A glutamine on the helical face of the potassium transporter protein TrkA, from Halobacteria, lay at the centre of the site studied here. Leucines sat beside it, charged residues lay farther out, and the starting 70-residue minibinder closed around it with its first two helices.

Target sequence: MSLSRPTGTDRAEEEPADYCVLSGDSVGSEIADRLHADGHDVQLLDVGPPVDDSREPQSPVVAELDGVPTVVVATRSDGRNLLLAQQAETRFDVDRVLVLVHDPPRLESFEAAGHEPVCATTALSDAVIDEL

Starting binder sequence: SPTIRELAKEYLRDNKGYIDKEIFVSVVKKATPEFRKQLAEAVKDYYDEYGEGKLPISRKEALEIIKKYQ

Co-folded model of the target and the binder:
């Protein structure tokens, strides 16, 4: 992850991506790959794995998200996803933040925290049912 | 709801160094009254277990912020 400005003054190098995916696993990578395949400009940011006993996370979000229309938060930890969504909404000028939730009963909890969640488990279950 | 309290405890535990005053105020302002109530309980549980100095804000400051927006 780099905070460096792009080299040169080329308009394409200075424009924000259409999407930014905050993740550290295959789900986030797959989301980014599919958005690329649909023709979008996507930045995948590795925010590292959760740290169980650390006083500070090992891979803090230091990326600049300003001007990105949509941020997708897709780590394996619901608690970390809540923080990342809050950081994106509080510290950056983004239009929309979608946050992945792994535990279905927590969907209403994320909504109660003021966020826009998408349940990974429901999406997976729906895909399986659609094949039956 | 016990589900919100459990999530809030996980949030505090897993993100401690990043939960500064700015972030905590934003969470509290954005949340529903039910989330705020459970967050207050999660804060008490957190500080009872881990003590002061793990989060950038104190127990007293966190609870005062929650009360301010109730």
């Amino acid at each position: 992850m780099s905070l460096s400005r792009p080299t040169g003054t080329d308009r394409a190098e200075e424009e924000p991506a259409d999407y930014c995916v905050l993740s550290g696993d295959s789900v986030g990578s797959e989301i980014a790959d599919r958005l690329h395949a649909d023709g979008h400009d996507v930045q995948l940011l590795d925010v590292g794995p959760p740290v169980d006993d650390s006083r500070e996370p090992q891979s803090p979000v230091v990326a600049e998200l300003d001007g990105v229309p949509t941020v997708v938060v897709a780590t394996r930890s619901d608690g970390r996803n809540l923080l990342l969504a809050q950081q994106a909404e509080t510290r950056f000028d983004v239009d929309r933040v979608l946050v992945l939730v792994h535990d279905p009963p927590r969907l209403e909890s994320f909504e109660a925290a003021g966020h826009e969640p998408v349940c990974a488990t429901t999406a997976l279950s729906d895909a399986v049912i659609d094949e039956l | 709801s016990p589900t919100i309290r459990e999530l809030a405890k996980e949030y505090l535990r897993d993100n401690k160094g990043y939960i500064d005053k700015e972030i905590f105020v934003s969470v509290v302002k954005k949340a529903t009254p039910e989330f705020r109530k459970q967050l207050a309980e999660a804060v008490k549980d957190y500080y009872d277990e881990y003590g002061e100095g793990k989060l950038p804000i104190s127990r007293k400051e966190a609870l005062e912020i929650i009360k301010k927006y109730q």

The structures were computed, and every effect on binding reflects a structure prediction model's assessment of the interface, with nothing measured. The binder's first helix ran past target L82, L83 and R106, while its second crossed the central glutamine, Q86, and reached T90 and R91. Each variant was built on the best design so far, the current lead, and compared with it.

The first variant was E6L/V27K. Binder E6 had only grazed target R106, while V27 rested against target Q86. From what the model indicated, the pair likely diminished binding. L6 found no stable partner. K27 stayed against Q86 and hydrogen bonded to target H115 and the L82 backbone, but binder E10 lost its hold on G79, and Y11 its packing on Q86. The new bonds may not have repaid the cost of enclosing a charge, although neither mutation was tested alone.

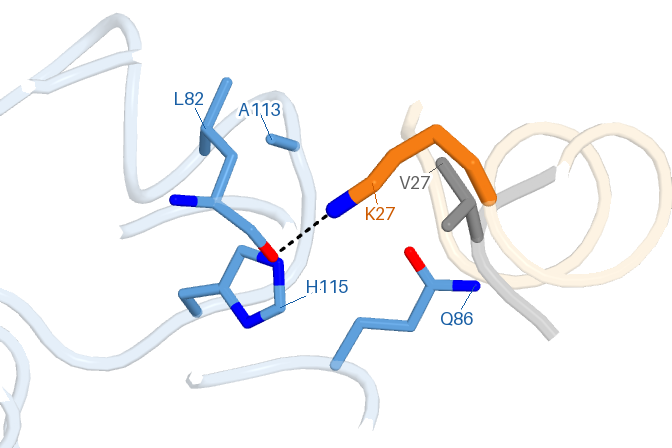
V27K beside target L82, Q86, A113 and H115, with the old side chain in gray, the new one in orange and target residues in blue. Only one of the repeated predictions is pictured each time, with dashes for its possible hydrogen bonds; the description keeps to bonds found in a majority of the models.

T3D/E10Y altered the first helix, where T3 lay against target P105 and R106, and E10 formed a salt bridge with R106 and a hydrogen bond to the G79 backbone. The variant was predicted to weaken binding greatly, and it could not be placed reliably on the target. Losing the carboxylate that paired with R106 was a plausible cause, but the aspartate may also have contributed.

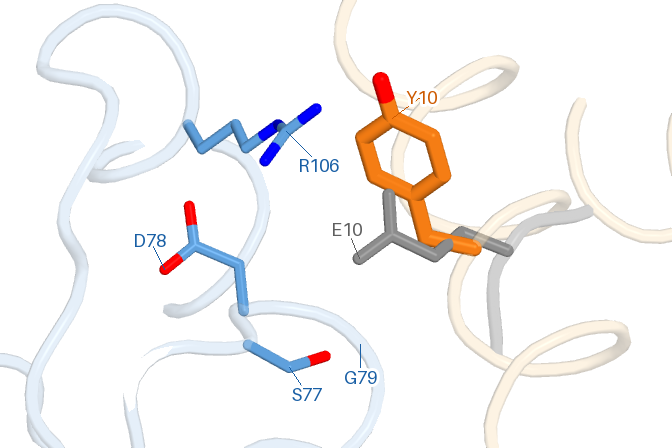
E10Y with target S77, D78, G79 and R106.

L7K replaced a binder leucine nestled among target D78, L82, R106 and F110. The computed verdict was much weaker binding than in the current lead, again without a dependable bound structure. Despite the nearby aspartate, a lysine would probably have had to shed water against L82 and F110 while approaching the positive charge of R106.

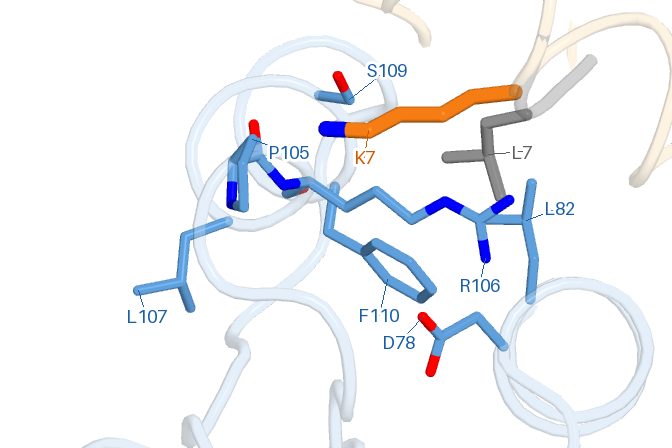
L7K, laid onto the earlier design's pose, among target D78, L82, P105, R106, L107, S109 and F110.

N15R changed a loop asparagine that hydrogen bonded to the backbone of target G79 and touched L83. Within the binder, this change was predicted to decrease affinity for the target. The model settled on no convincing arrangement of the complex. A short amide presumably suited this close approach to the backbone better than a long cation, particularly with target R80 nearby.

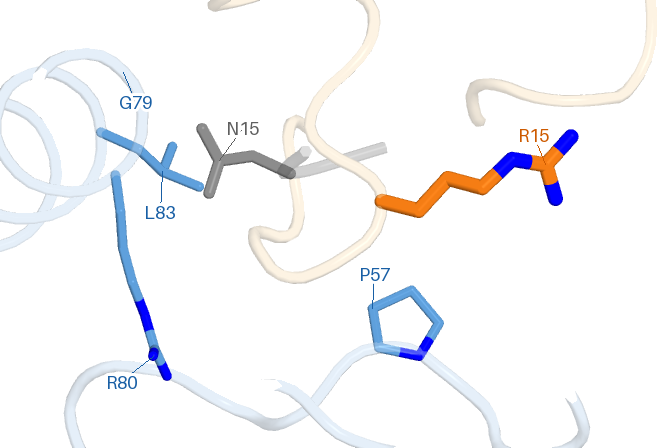
N15R near target P57, G79, R80 and L83.

K16P affected the next loop residue, a lysine that leaned on target S54. Computed against the current lead, the outcome was positive for binding. P16 lay against target D52, and binder L7 gained contact with S109. Because proline restricts backbone rotation, it may have held the loop in a shape suited to the target. K16P was carried forward.

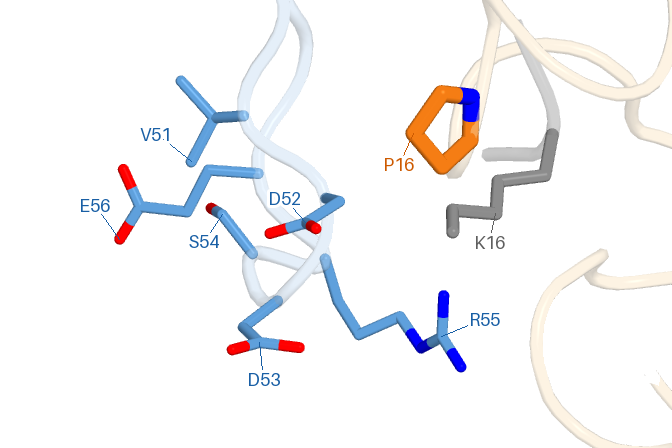
K16P beside target V51, D52, D53, S54, R55 and E56.

I23F enlarged a second-helix residue that, in the current lead, contacted target Q87 and R91. According to the model, it likely reduced binding. The ring reached L83 and Q86 as well, and binder K30 and F35 picked up contacts. However, the salt bridges from binder E22 to R91 and from K30 to E89 disappeared, along with the hydrogen bond from S26 to T90. The extra bulk seemed to have shifted the helix, buying packing at the expense of polar pairings.

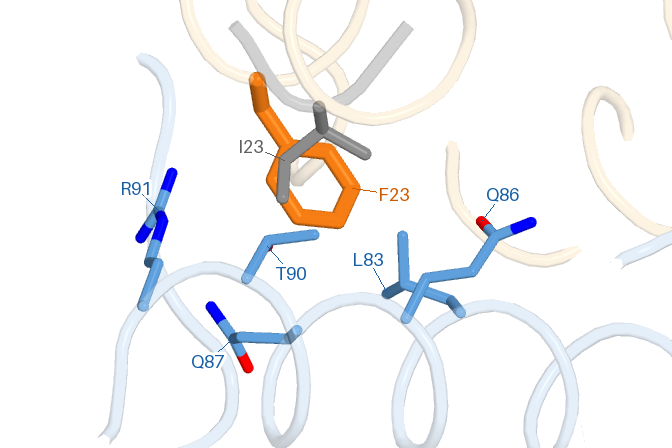
I23F with target L83, Q86, Q87, T90 and R91.

S26L replaced the binder serine that touched and hydrogen bonded to target T90. It was predicted to weaken binding severely. Leucine still met T90 but had no hydroxyl to offer, and binder L7 lost contact with L82. That distant loss suggested that the larger side chain had also disturbed how the binder sat.

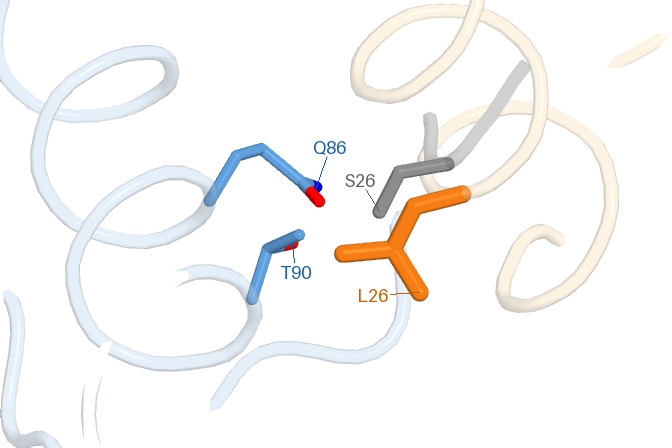
S26L next to target Q86 and T90.

D14E/A62M combined a mutation at the end of the first helix, where D14 hydrogen bonded to target S77, with one in the fourth helix, where A62 had no lasting target contact. The prediction was for improved binding relative to the current lead. E14 kept the bond to S77, M62 remained off the interface, and binder Y18 gained packing and a backbone hydrogen bond with target V51. The longer acid may have reached S77 more comfortably, or methionine may have steadied the fold, but their contributions could not be separated. Both were retained.

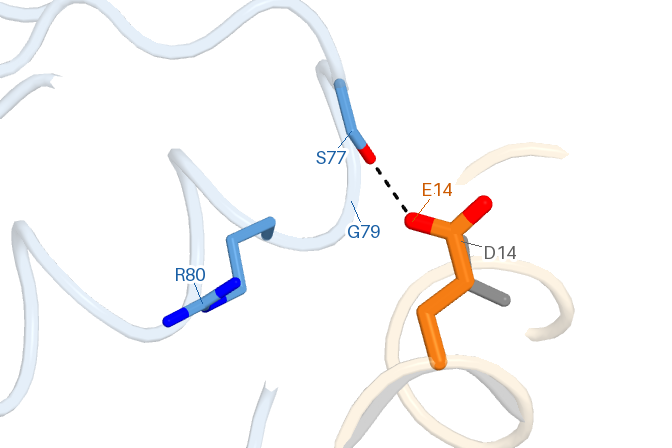
D14E near target S77, G79 and R80.

L39F changed a third-helix leucine that did not engage the target. The change was not expected to alter the binder's affinity appreciably. F39 likewise stayed clear of the target. Binder Y18 lost its contacts with V51, which suggested that these mattered little, and the mutation was not adopted.

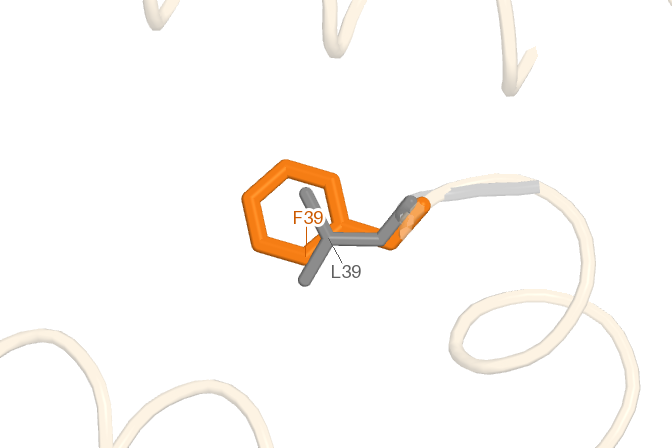
L39F, with no target residue close enough to be drawn.

K54Q removed the charge from a binder loop residue that only brushed target D53. Set against the current lead, the computed result was essentially flat for binding. Q54 had no steady partner, and binder Y18 exchanged its V51 contacts for a hydrogen bond to the backbone of target Q58. The lysine's proximity to an acid had apparently contributed little, and the lead was unchanged.

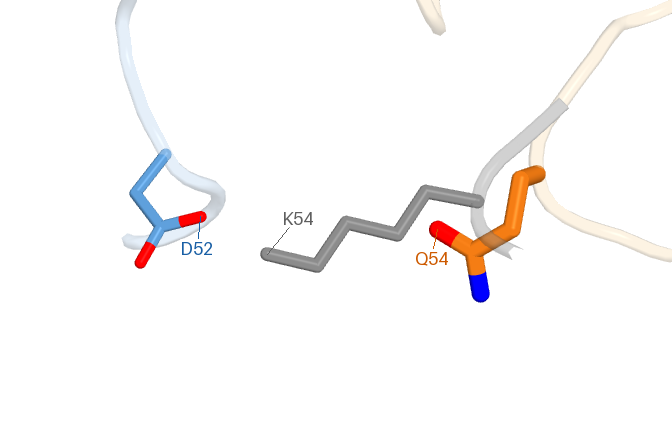
K54Q with target D52.

V27L lengthened the binder valine that rested on target Q86. On the model's evidence, it likely enhanced binding. L27 preserved that contact and extended to target A113, apparently filling space that valine had left open. Unlike the earlier lysine, it did so without introducing a charge. This variant became the current lead.

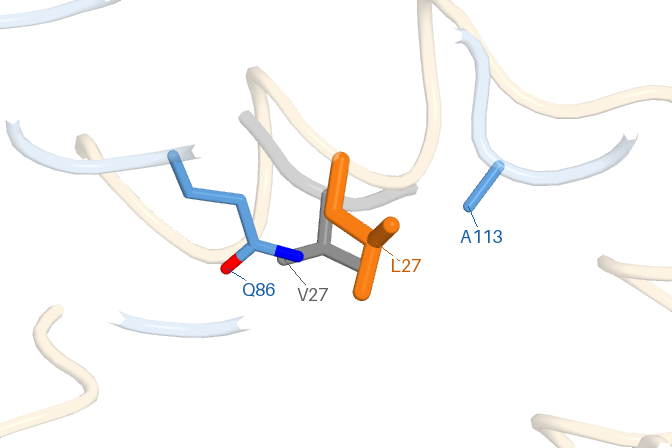
V27L with target Q86 and A113.

T3E placed an acid where the binder's threonine met target P105 and R106. The mutation was predicted to weaken binding. E3 kept the P105 contact, lost that with R106 and came close to the like charge of target D103. Repulsion probably outweighed any attraction to the arginine, and the same problem may have affected the earlier variant containing T3D.

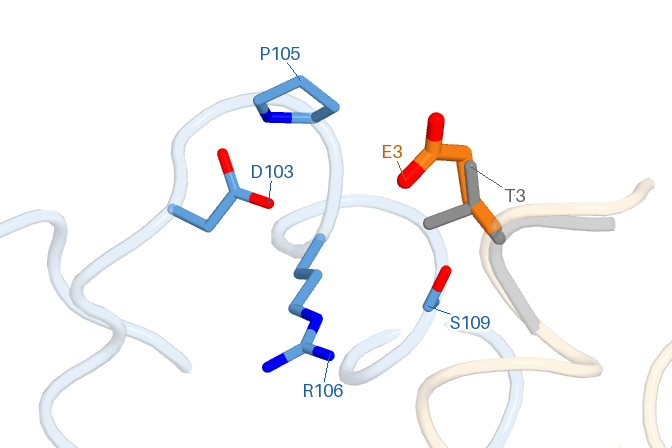
T3E near target D103, P105, R106 and S109.

Q38E/E41K altered the charges of two third-helix residues, neither in sustained contact with the target. Predicted binding was about the same as in the current lead. The new side chains also found no target partners, so their charges were presumably too remote to matter, and the pair was set aside.

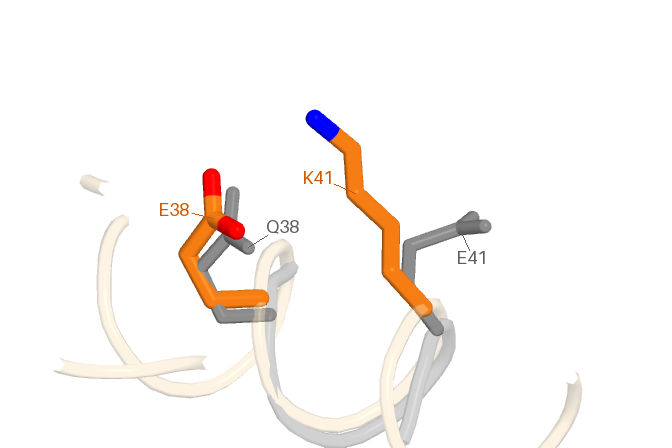
Q38E/E41K, with no target residue near enough to be shown.

K44I exchanged another third-helix residue outside the interface for a hydrophobic one. This change was computed to leave the binder's affinity roughly as it was, and it was not kept. I44 did not reach the target. The contact between binder L27 and target A113 lapsed without evident cost, a caution against attributing the benefit of V27L to that contact alone.

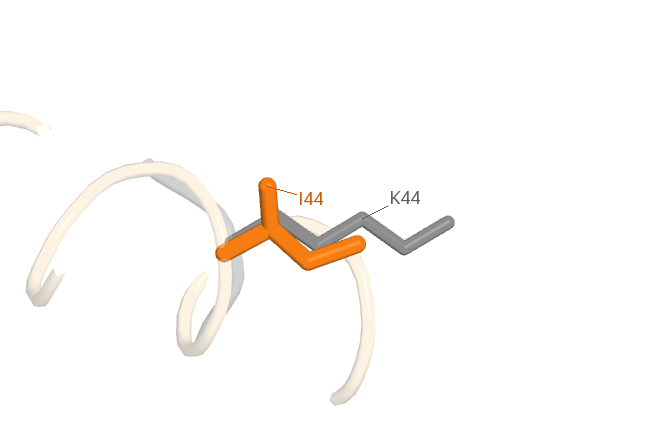
K44I, with no target residue within drawing range.

Q38E/V43I paired the glutamate at binder position 38 with a slightly larger side chain at 43, where valine had no regular target contact. In the computed comparison with the current lead, the outcome was neutral for binding. Both new residues remained away from the target, consistent with a tolerant stretch of helix, and neither was retained.

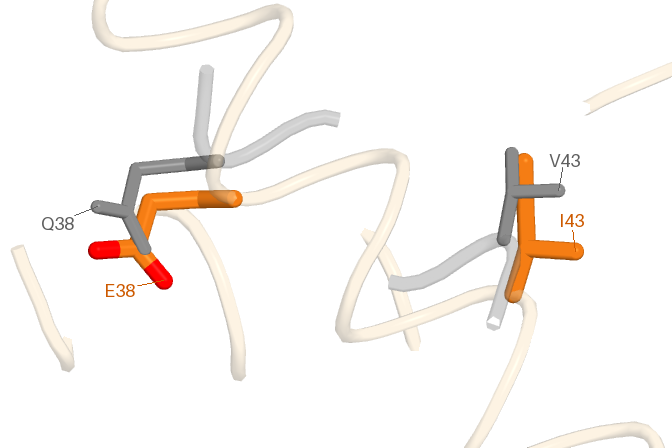
Q38E/V43I, with no target residue close enough to appear.

I23L/L27V changed binder I23, which now contacted target Q86, Q87, T90 and R91, and reverted L27, which spanned Q86 and A113. The model indicated that the pair likely diminished binding. L23 no longer touched R91, V27 fell short of A113, and binder E22 lost both its R91 salt bridge and its contact with T90, although T32 gained a hydrogen bond to the A112 backbone. Undoing V27L could have explained the decline by itself, but the loss of the same salt bridge with I23F hinted that isoleucine's shape helped to position E22.

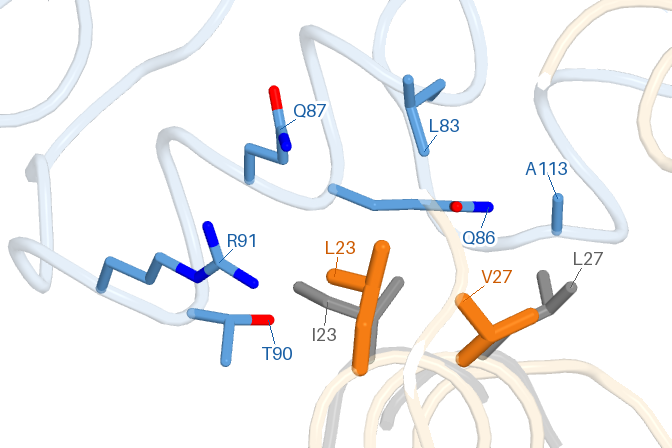
I23L/L27V among target L83, Q86, Q87, T90, R91 and A113.

K37E reversed the charge of a third-helix lysine that had no consistent partner on the target. It was predicted to have essentially no effect on binding. E37 made no steady contact either, which probably explained the indifference to charge, and the current lead stood.

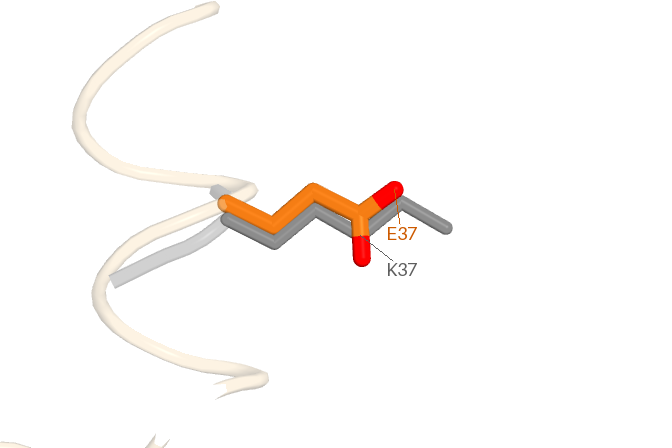
K37E, with no target residue close enough to be drawn.

The best design overall was therefore D14E/K16P/V27L/A62M. Its interface was modelled with confidence, and its predicted binding was far better than that of the starting design.

Final binder sequence: SPTIRELAKEYLRENPGYIDKEIFVSLVKKATPEFRKQLAEAVKDYYDEYGEGKLPISRKEMLEIIKKYQ

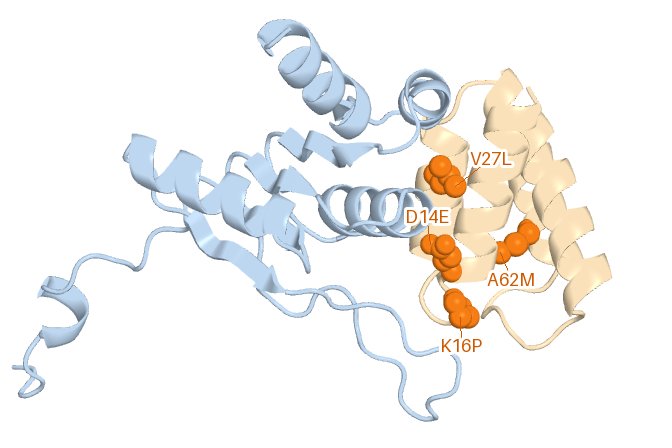
The final complex, with the target in pale blue, the binder in pale orange and the side chains that differ from the start as orange spheres.

Taken together, the predictions favored a binder with well-fitted aliphatic side chains at the centre of the site: leucine at position 7 against target L82 and F110, isoleucine at 23 beside Q86 and Q87, and leucine at 27 between Q86 and A113. Around them, they favored a small hydroxyl at 26 for target T90, a short amide at 15 for the G79 backbone, neutral threonine at 3 and proline at 16. Glutamates at 10, facing R106, and at 14, facing S77, also belonged to the preferred design, though they were varied only alongside other mutations. Binder Y11, Y18, D20, E22, K30, T32 and F35 supplied further packing and polar contacts but were never mutated.

The predictions argued against a positive charge at binder positions 7 and 15, and possibly 27, against an acid at 3 near target D103, and against added bulk at 23 or 26 that disrupted the polar pairings with target E89, T90 and R91. Mutations confined to positions away from the interface offered little predicted benefit.